# Nanobody variants against an HTH hxlR-type domain-containing protein

The target is a bacterial HTH hxlR-type domain-containing protein.

Target sequence: MATPKPGMPVRGSRSGRPIMALLDLLGRRWVMRIIWELRAEALTFRALRARCEDMSPTVLNQRLHDLRDAGIIDSAEEGGYALSVLGAGLLESMGPLLHWSEKWQRALSKEKI

Starting nanobody, numbered sequentially along the chain: EVQLLESGGGEVQPGGSLRLSCAASGFTIRRGAVSWYRQAPGKQREWVSTIYHKGSTKYAESVKGRFTISRDNAKNTLYLQMSSLRAEDTAVYYCARYGPKSYSGNLDYLFVWGQGTLVTVKP

Co-folded model of the target and the binder:
């Protein structure tokens, strides 16, 4: 399946709205996990596999292709993959959503102790 | 394991200059993004500048043209050269990166922080 990009038809949007392309990309298995594992530093292919529960090499290769094609990761100078400037910005933008998800969990649990 | 230690703060007159340093251990600064933040009394911590793994840089609008972020990969050290300092630049300055740490329910869980270094710009 082609890498989701702004302006192209994606799941849930024939007009290709950027947010829908992003959600389609992030919803692919392992994509969010890879971004998270790259948050602190560049990692080699082997290190990423190990951190992602020994994901098959074929799947990891496809996910890295998708992420590079979307401009979210790039090659690191001493080997491996790192978040690009865009990728770092994406991770930073997710902070409020992560906070909201914790509020959501508390609301649904009703914490009736 | 990951540690960040800021230094170089002090008192300075308006229009003056300071260079802040952040010595990093437990990771290699050129392999990821590293940033400066600051917190003035009574305010929330705010982003100042970031240097990314390929060496590109970004700055908050309030410091653009006055501050320069850089790094010395051989010393594993991040720098912030501050010039044309103003009273509103008075703050504790922190270096930071993403990384593992205990999280307790705020955005700080995304970062590993140093202890900070105080910059005071006297009137």
């Amino acid at each position: 399946m082609a890498t989701p990009k702004p302006g192209m038809p994606v799941r849930g949007s024939r007009s290709g709205r950027p947010i829908m392309a992003l959600l389609d990309l992030l919803g692919r298995r392992w994509v969010m996990r890879i971004i998270w594992e790259l948050r602190a530093e560049a990692l080699t292919f082997r290190a990423l596999r190990a951190r992602c529960e020994d994901m098959s090499p074929t799947v990891l290769n496809q996910r890295l292709h998708d992420l590079r094609d979307a401009g979210i990761i790039d090659s690191a100078e001493e080997g491996g993959y790192a978040l690009s400037v865009l990728g770092a910005g994406l991770l930073e933008s997710m902070g409020p959503l992560l906070h909201w998800s914790e509020k959501w969990q508390r609301a649904l649990s009703k914490e009736k102790i | 394991e990951v540690q960040l230690l800021e230094s170089g703060g002090g008192e300075v007159q308006p229009g003056g200059s300071l260079r802040l340093s952040c010595a990093a251990s437990g990771f290699t600064i050129r392999r990821g993004a590293v940033s400066w933040y600051r917190q003035a009394p009574g305010k929330q911590r705010e982003w100042v500048s970031t240097i990314y793994h390929k060496g590109s840089t970004k700055y908050a609008e309030s410091v653009k043209g006055r501050f320069t972020i850089s790094r010395d990969n051989a010393k594993n050290t991040l720098y912030l050269q501050m010039s044309s300092l103003r009273a509103e630049d008075t703050a504790v300055y922190y270096c930071a990166r993403y990384g593992p740490k205990s999280y307790s329910g705020n955005l700080d869980y995304l970062f590993v922080w140093g202890q900070g270094t105080l910059v005071t710009v006297k009137p």

All structures and outcomes are computed predictions, with no laboratory measurement behind them.

## 1. Y52L and H53A

The model says that Y52L with H53A greatly weakens the interface, so the starting design remains the current lead. In the binder's CDR2, Tyr52 rests against target Val85 and Ala88, while His53 hydrogen-bonds to target Asp74 and touches Ala82. The variant cannot be placed reliably. Losing the aromatic ring, the hydrogen bond or both could be responsible.

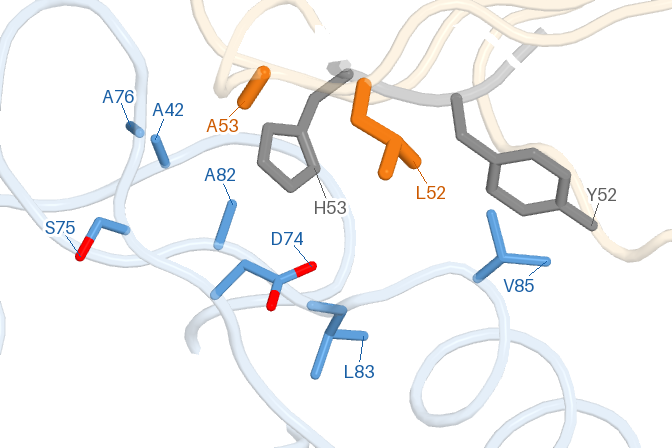
Y52L and H53A near target Asp74, Ala82 and Val85, with old side chains gray, new ones orange and target residues blue. The close-ups each come from a single predicted structure, whose polar contacts are dashed; the description keeps to bonds found in a majority of the models.

## 2. Y109L and L110F

The variant carrying Y109L and L110F is predicted to bind about as well as the current lead, which stays. In CDR3, position 109 loses its contact with target Leu98, and Phe110 only grazes target Trp36, where leucine packed. Binder Leu107 leaves target Gly95, but binder Tyr103 settles against target Gly95, Leu98 and His99, which may compensate.

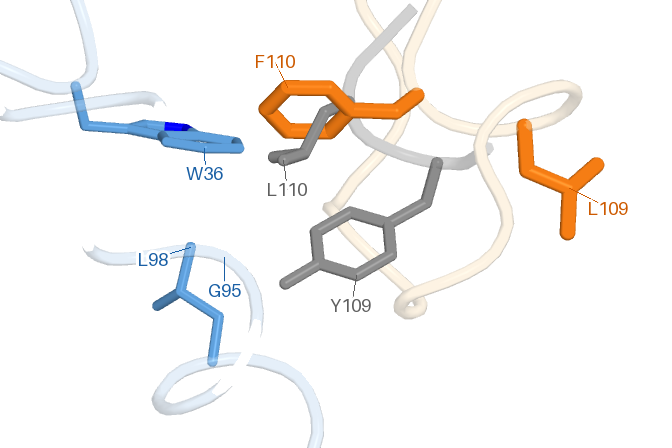
Y109L and L110F beside target Trp36, Gly95 and Leu98.

## 3. Y98R and G105Y

The pair Y98R and G105Y is predicted to be strongly affinity-lowering and is set aside. Binder Tyr98 lies against target Arg39 and Leu91, whereas binder Gly105 has no stable partner. No dependable pose emerges afterwards. An arginine could be repelled by target Arg39, although the added bulk at position 105 may also matter.

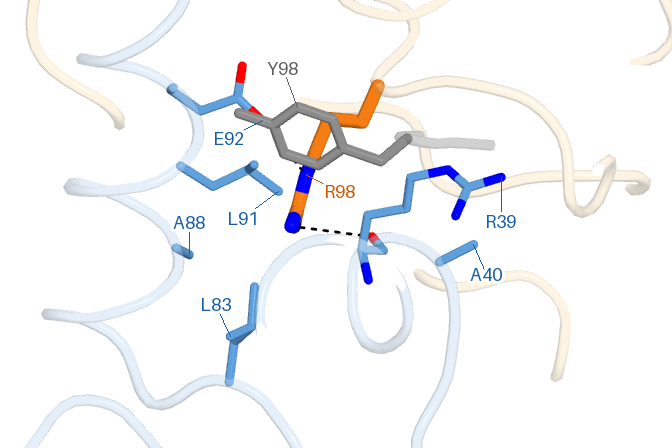
Y98R with target Arg39, Leu91 and Glu92.

## 4. G32A and P100A

Introduced together, G32A and P100A produce a gain in predicted binding, and this variant becomes the current lead. Binder Gly32 only brushes target Ala40 and Glu41, but the methyl-bearing Ala32 packs against Glu41. Binder Ala100 reaches target Glu92, where proline had no lasting contact. Either addition might outweigh the lost contact between binder Leu107 and target Gly95.

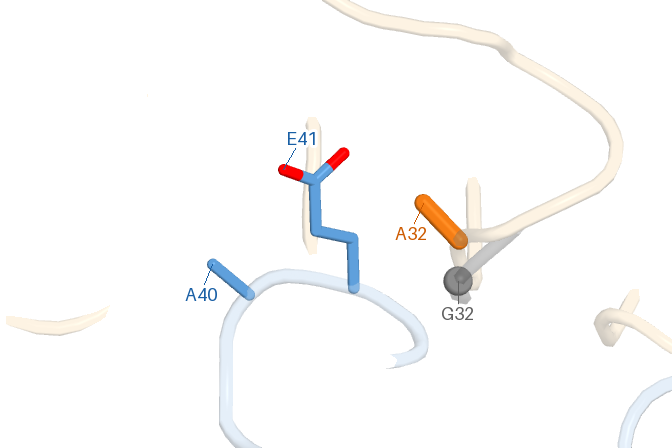
G32A beside target Ala40 and Glu41.

## 5. H53R

According to the model, H53R severely impairs recognition of the target, and it is not kept. Binder His53 hydrogen-bonds to target Asp74 and fits against both Asp74 and Ala82; with arginine, the binding arrangement is uncertain. Since a positive charge should suit aspartate, the result suggests that histidine's size and shape matter more here.

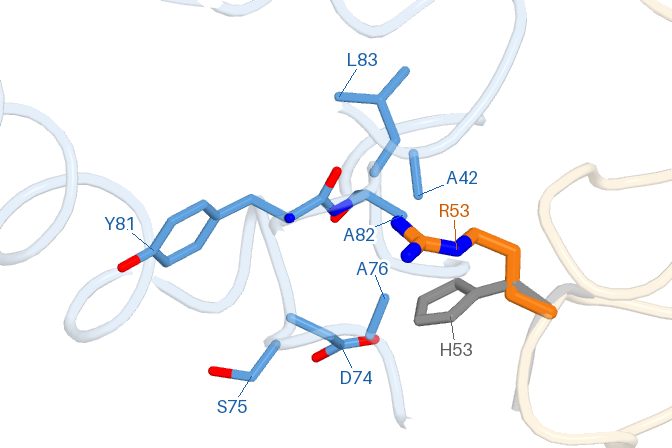
H53R laid onto the earlier design's pose, near target Asp74 and Ala82.

## 6. R31I and K58M

Following R31I and K58M, modelled binding is sharply reduced, and the current lead stands. Binder Arg31 pairs backbone to backbone with target Ala42 and also hydrogen-bonds to the main chain at Ala42 and Gly79. Binder Lys58 leans on target Val85. The variant has no trustworthy placement. Isoleucine's side chain cannot donate hydrogen bonds, a plausible cause, though the changes are not separated.

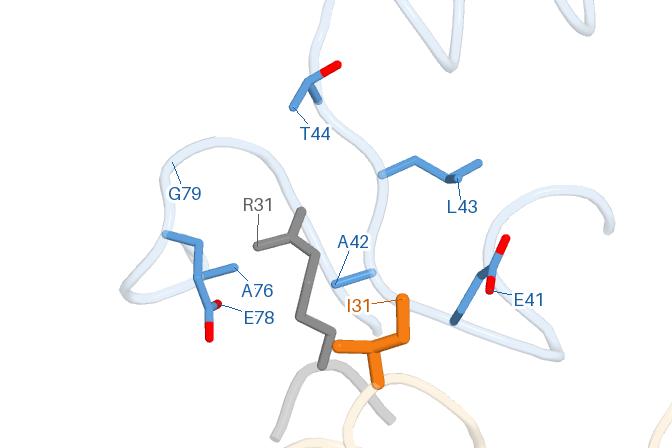
R31I among target Ala42, Glu78 and Gly79.

## 7. F27R and H53I

The model says that F27R with H53I leaves a far weaker interface, and both are dropped. Binder Phe27 skims target Glu41, while binder His53 engages target Asp74 and Ala82. Isoleucine cannot keep the hydrogen bond to Asp74, but with no reliable structure for the variant, the new charge at position 27 is also suspect.

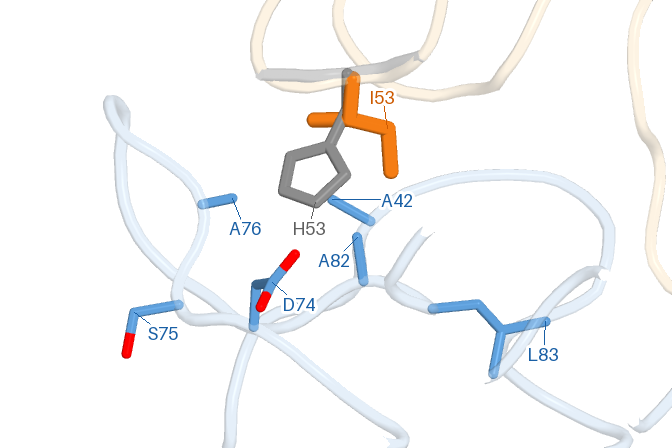
H53I superimposed on the earlier design's pose, beside target Asp74 and Ala82.

## 8. K101R

As a variant of the current lead, K101R is expected to be about equally effective, and lysine is retained. Both residues hydrogen-bond to target Glu92 through the binder's backbone, which probably explains why exchanging one basic side chain for another matters little.

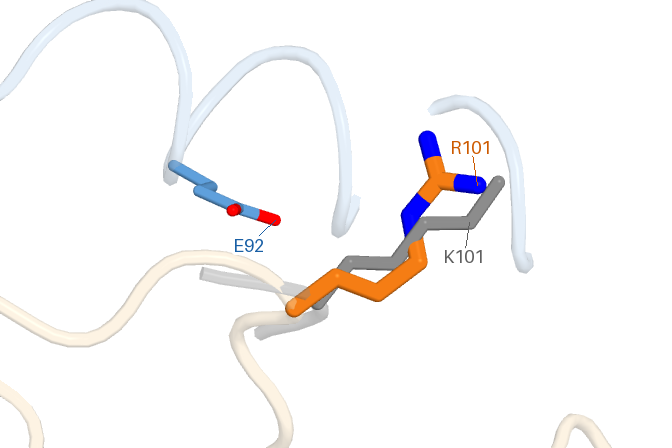
K101R next to target Glu92.

## 9. R31V and K58F

The combination of R31V and K58F is computed to be affinity-lowering and is not adopted. Binder Val31 touches target Glu78 in place of arginine's bonds to Ala42 and Gly79, and binder position 58 moves from target Val85 to Ala88, Gly89 and Glu92. The pose shifts: binder Tyr52 trades target Val85 for Glu92, and binder Ala33 bonds to the backbone of target Ala40. These gains apparently cannot offset the losses, which include binder His53's bond to target Asp74.

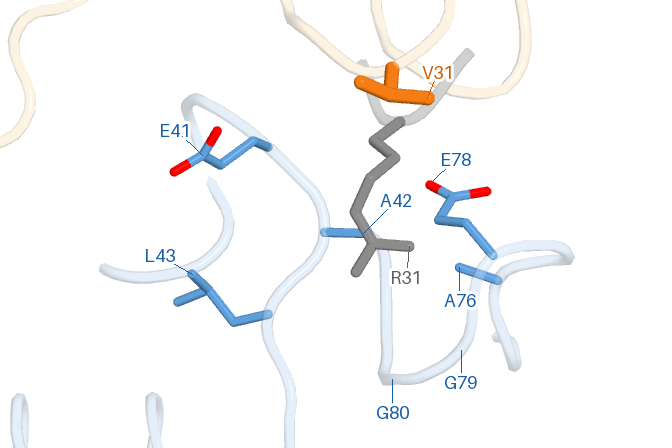
R31V with target Ala42, Glu78 and Gly79.

## 10. F27Y and R31E

Introduced into the current lead, F27Y and R31E produce a large loss in predicted binding and are discarded. The model finds no convincing complex. Glutamate cannot replace binder Arg31 as a donor to the target backbone at Ala42 and Gly79, and it may be repelled by nearby target glutamates. Tyrosine's effect at position 27, beside target Glu41, is not isolated.

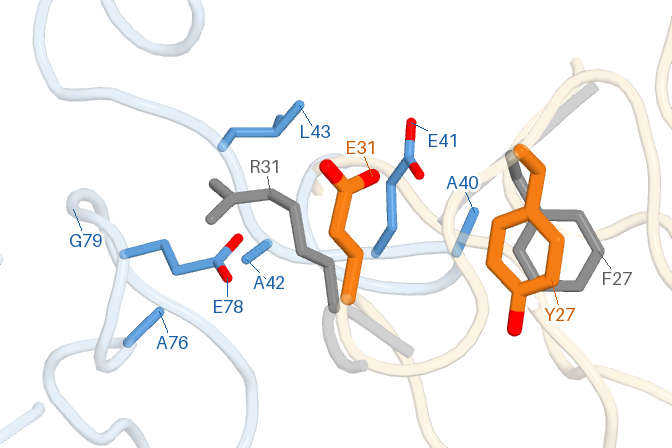
R31E and F27Y laid onto the earlier design's pose, near target Glu41, Ala42 and Glu78.

## 11. Y109R

The model says that Y109R strengthens the interface, and the change is carried forward. Binder Tyr109 sits against target Trp36 and Leu98, yet Arg109 has no persistent target contact. Instead the pose shifts, bringing binder Tyr103 onto target Trp36 and binder Tyr98 onto target Arg39. Binder Ala100 and Lys101 release target Glu92, and Ala100's backbone bonds to Arg39. The benefit therefore seems indirect, arising from how CDR3 is seated.

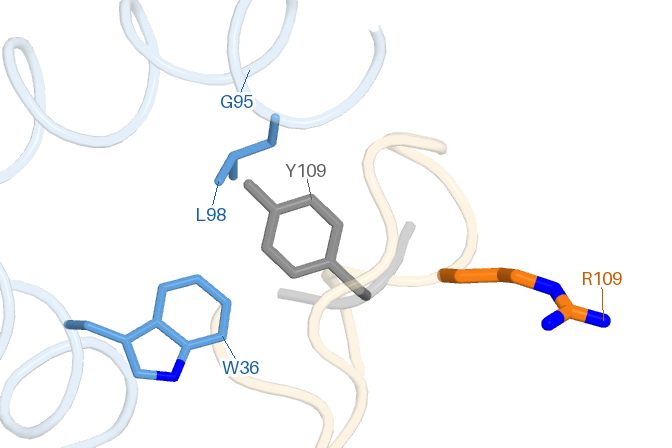
Y109R with target Trp36, Gly95 and Leu98.

## 12. S56E and G99N

The variant with S56E and G99N is a stronger predicted binder and becomes the current lead. Binder Glu56 packs against target Val85, which serine hardly reached. Binder Asn99 makes a backbone hydrogen bond to target Arg39, where glycine made only glancing contact, and binder Tyr98 adds target Ala40 to its partners. Either change, or both, could account for the gain.

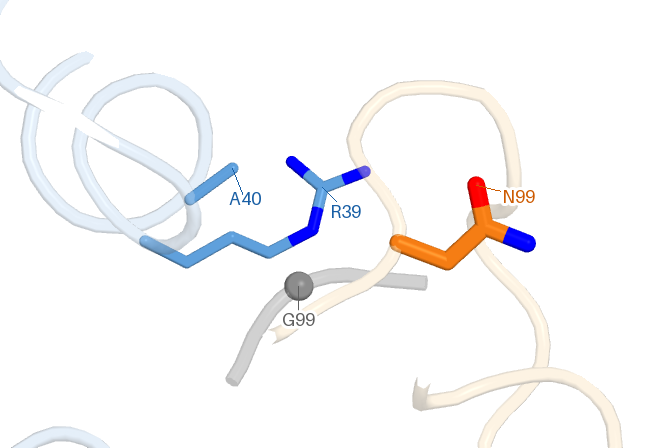
G99N beside target Arg39 and Ala40.

## 13. A32L and S104G

According to the model, A32L with S104G greatly impairs recognition, so neither is kept. Binder Ala32 fits against target Glu41, and binder Ser104 lies at the edge of target Glu102. The variant's position on the target is unresolved. Leucine may be too large for a space that accepts glycine and alanine, although glycine at 104 could also loosen CDR3.

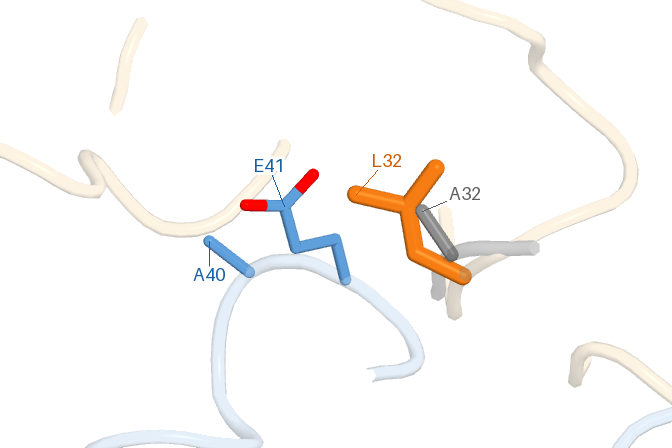
A32L next to target Ala40 and Glu41.

## 14. F27Y and R31K

Following F27Y and R31K, predicted binding falls steeply, and the current lead is unchanged. Binder Lys31 keeps the backbone pairing with target Ala42 but loses arginine's further bonds to the main chain of Ala42, Glu77 and Gly79. Binder Tyr27 finds no stable partner, and binder His53 and Lys54 lose their polar links to target Asp74. Positive charge alone seems insufficient at position 31, though Tyr27 may contribute.

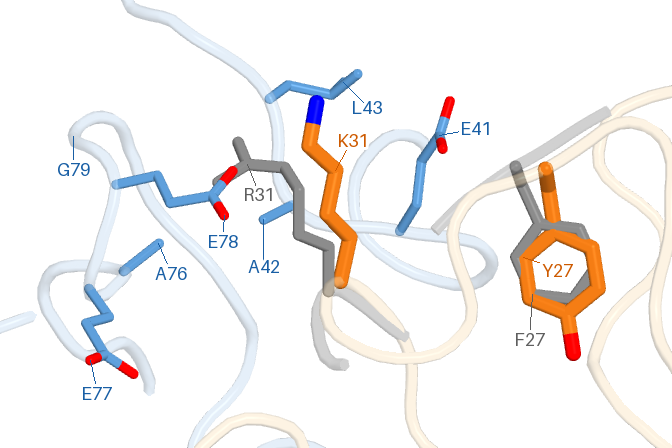
R31K and F27Y among target Glu41, Ala42, Glu77 and Gly79.

## 15. R30N

The change R30N is predicted to be roughly affinity-preserving and is not taken up. Binder Arg30 forms salt bridges with target Glu77 and Glu78, whereas asparagine scarcely reaches Glu77. These bridges apparently add little, perhaps because water competes for the charged groups.

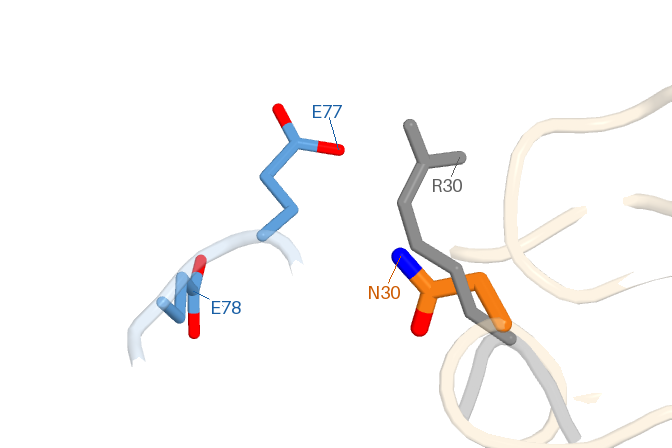
R30N beside target Glu77 and Glu78.

## 16. R30M

Introduced into the current lead, R30M produces essentially no net change in modelled binding, and arginine stays. Methionine replaces the salt bridges with simple packing against target Glu77 and Glu78. Together with the previous step, this suggests that binder position 30 does not need a charge.

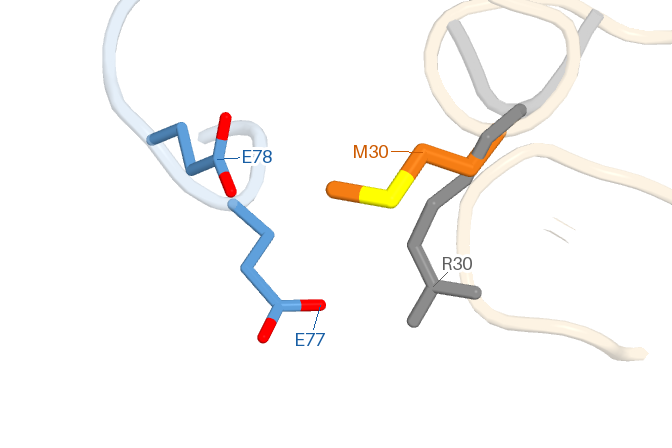
R30M beside target Glu77 and Glu78.

## 17. Y52N

According to the model, Y52N impairs recognition of the target, and tyrosine is retained. Binder Tyr52 covers Val85 and Ala88 on a target helix, while the smaller, polar asparagine only grazes Val85. Binder His53 also stops packing against target Asp74. A new backbone bond between binder Ala33 and target Ala40 seems insufficient to replace the lost packing.

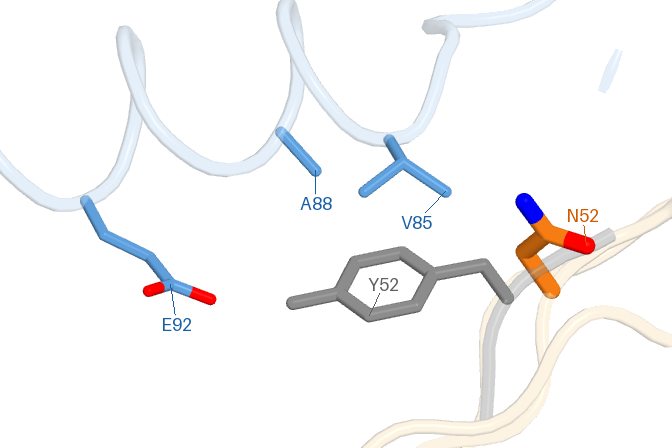
Y52N with target Val85, Ala88 and Glu92.

## 18. F27K

Following F27K, computed binding is greatly reduced, and the change is rejected. Binder Lys27 forms a salt bridge with target Glu41, which phenylalanine only skimmed, but also approaches the positive target Arg51. Binder Arg31 loses its bond to target Glu77, and binder His53 its packing against target Asp74. Repulsion, or disturbance of CDR1 once the ring is gone, may outweigh the new bridge.

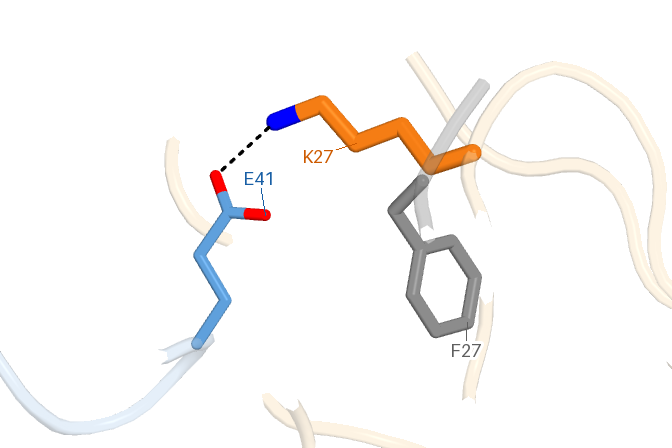
F27K next to target Glu41.

## The best design and what the target favors

The best design is the lead from step 12, which carries G32A, S56E, G99N, P100A and Y109R. It is predicted to bind far better than the starting design, with moderate confidence in the modelled interface.

Final sequence: EVQLLESGGGEVQPGGSLRLSCAASGFTIRRAAVSWYRQAPGKQREWVSTIYHKGETKYAESVKGRFTISRDNAKNTLYLQMSSLRAEDTAVYYCARYNAKSYSGNLDRLFVWGQGTLVTVKP

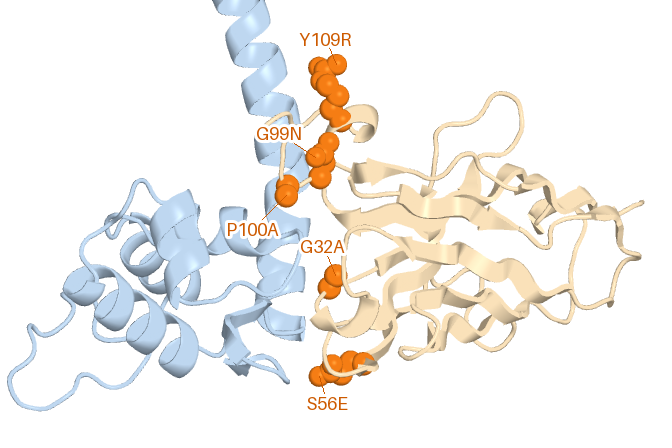
The final complex, with the target pale blue, the binder pale orange and side chains that differ from the start as orange spheres.

The predictions favor a binder anchored by Arg31, which hydrogen-bonds to the target's loop backbone, and His53, which engages target Asp74 alongside binder Lys54. They favor a broad ring at position 52 over target Val85 and Ala88, and probably tyrosine at 98 against target Arg39, Ala40 and Leu91. In the preferred pose, seen with Arg109, the CDR3 backbone bonds to target Arg39 while binder Tyr103 and Leu110 meet target Trp36. Small alanines at 32 and 100 are favored as a pair, as are Glu56 and Asn99, without evidence for any one alone.

Binder positions 30 and 101 tolerate the replacements tried. The predictions argue against lysine at 27, asparagine at 52 and arginine at 53 and, less directly, against bulk at 32 or replacing Arg31. Although this site is rich in acidic residues, shape and hydrogen-bond geometry appear to matter more than placing a positive charge beside each one.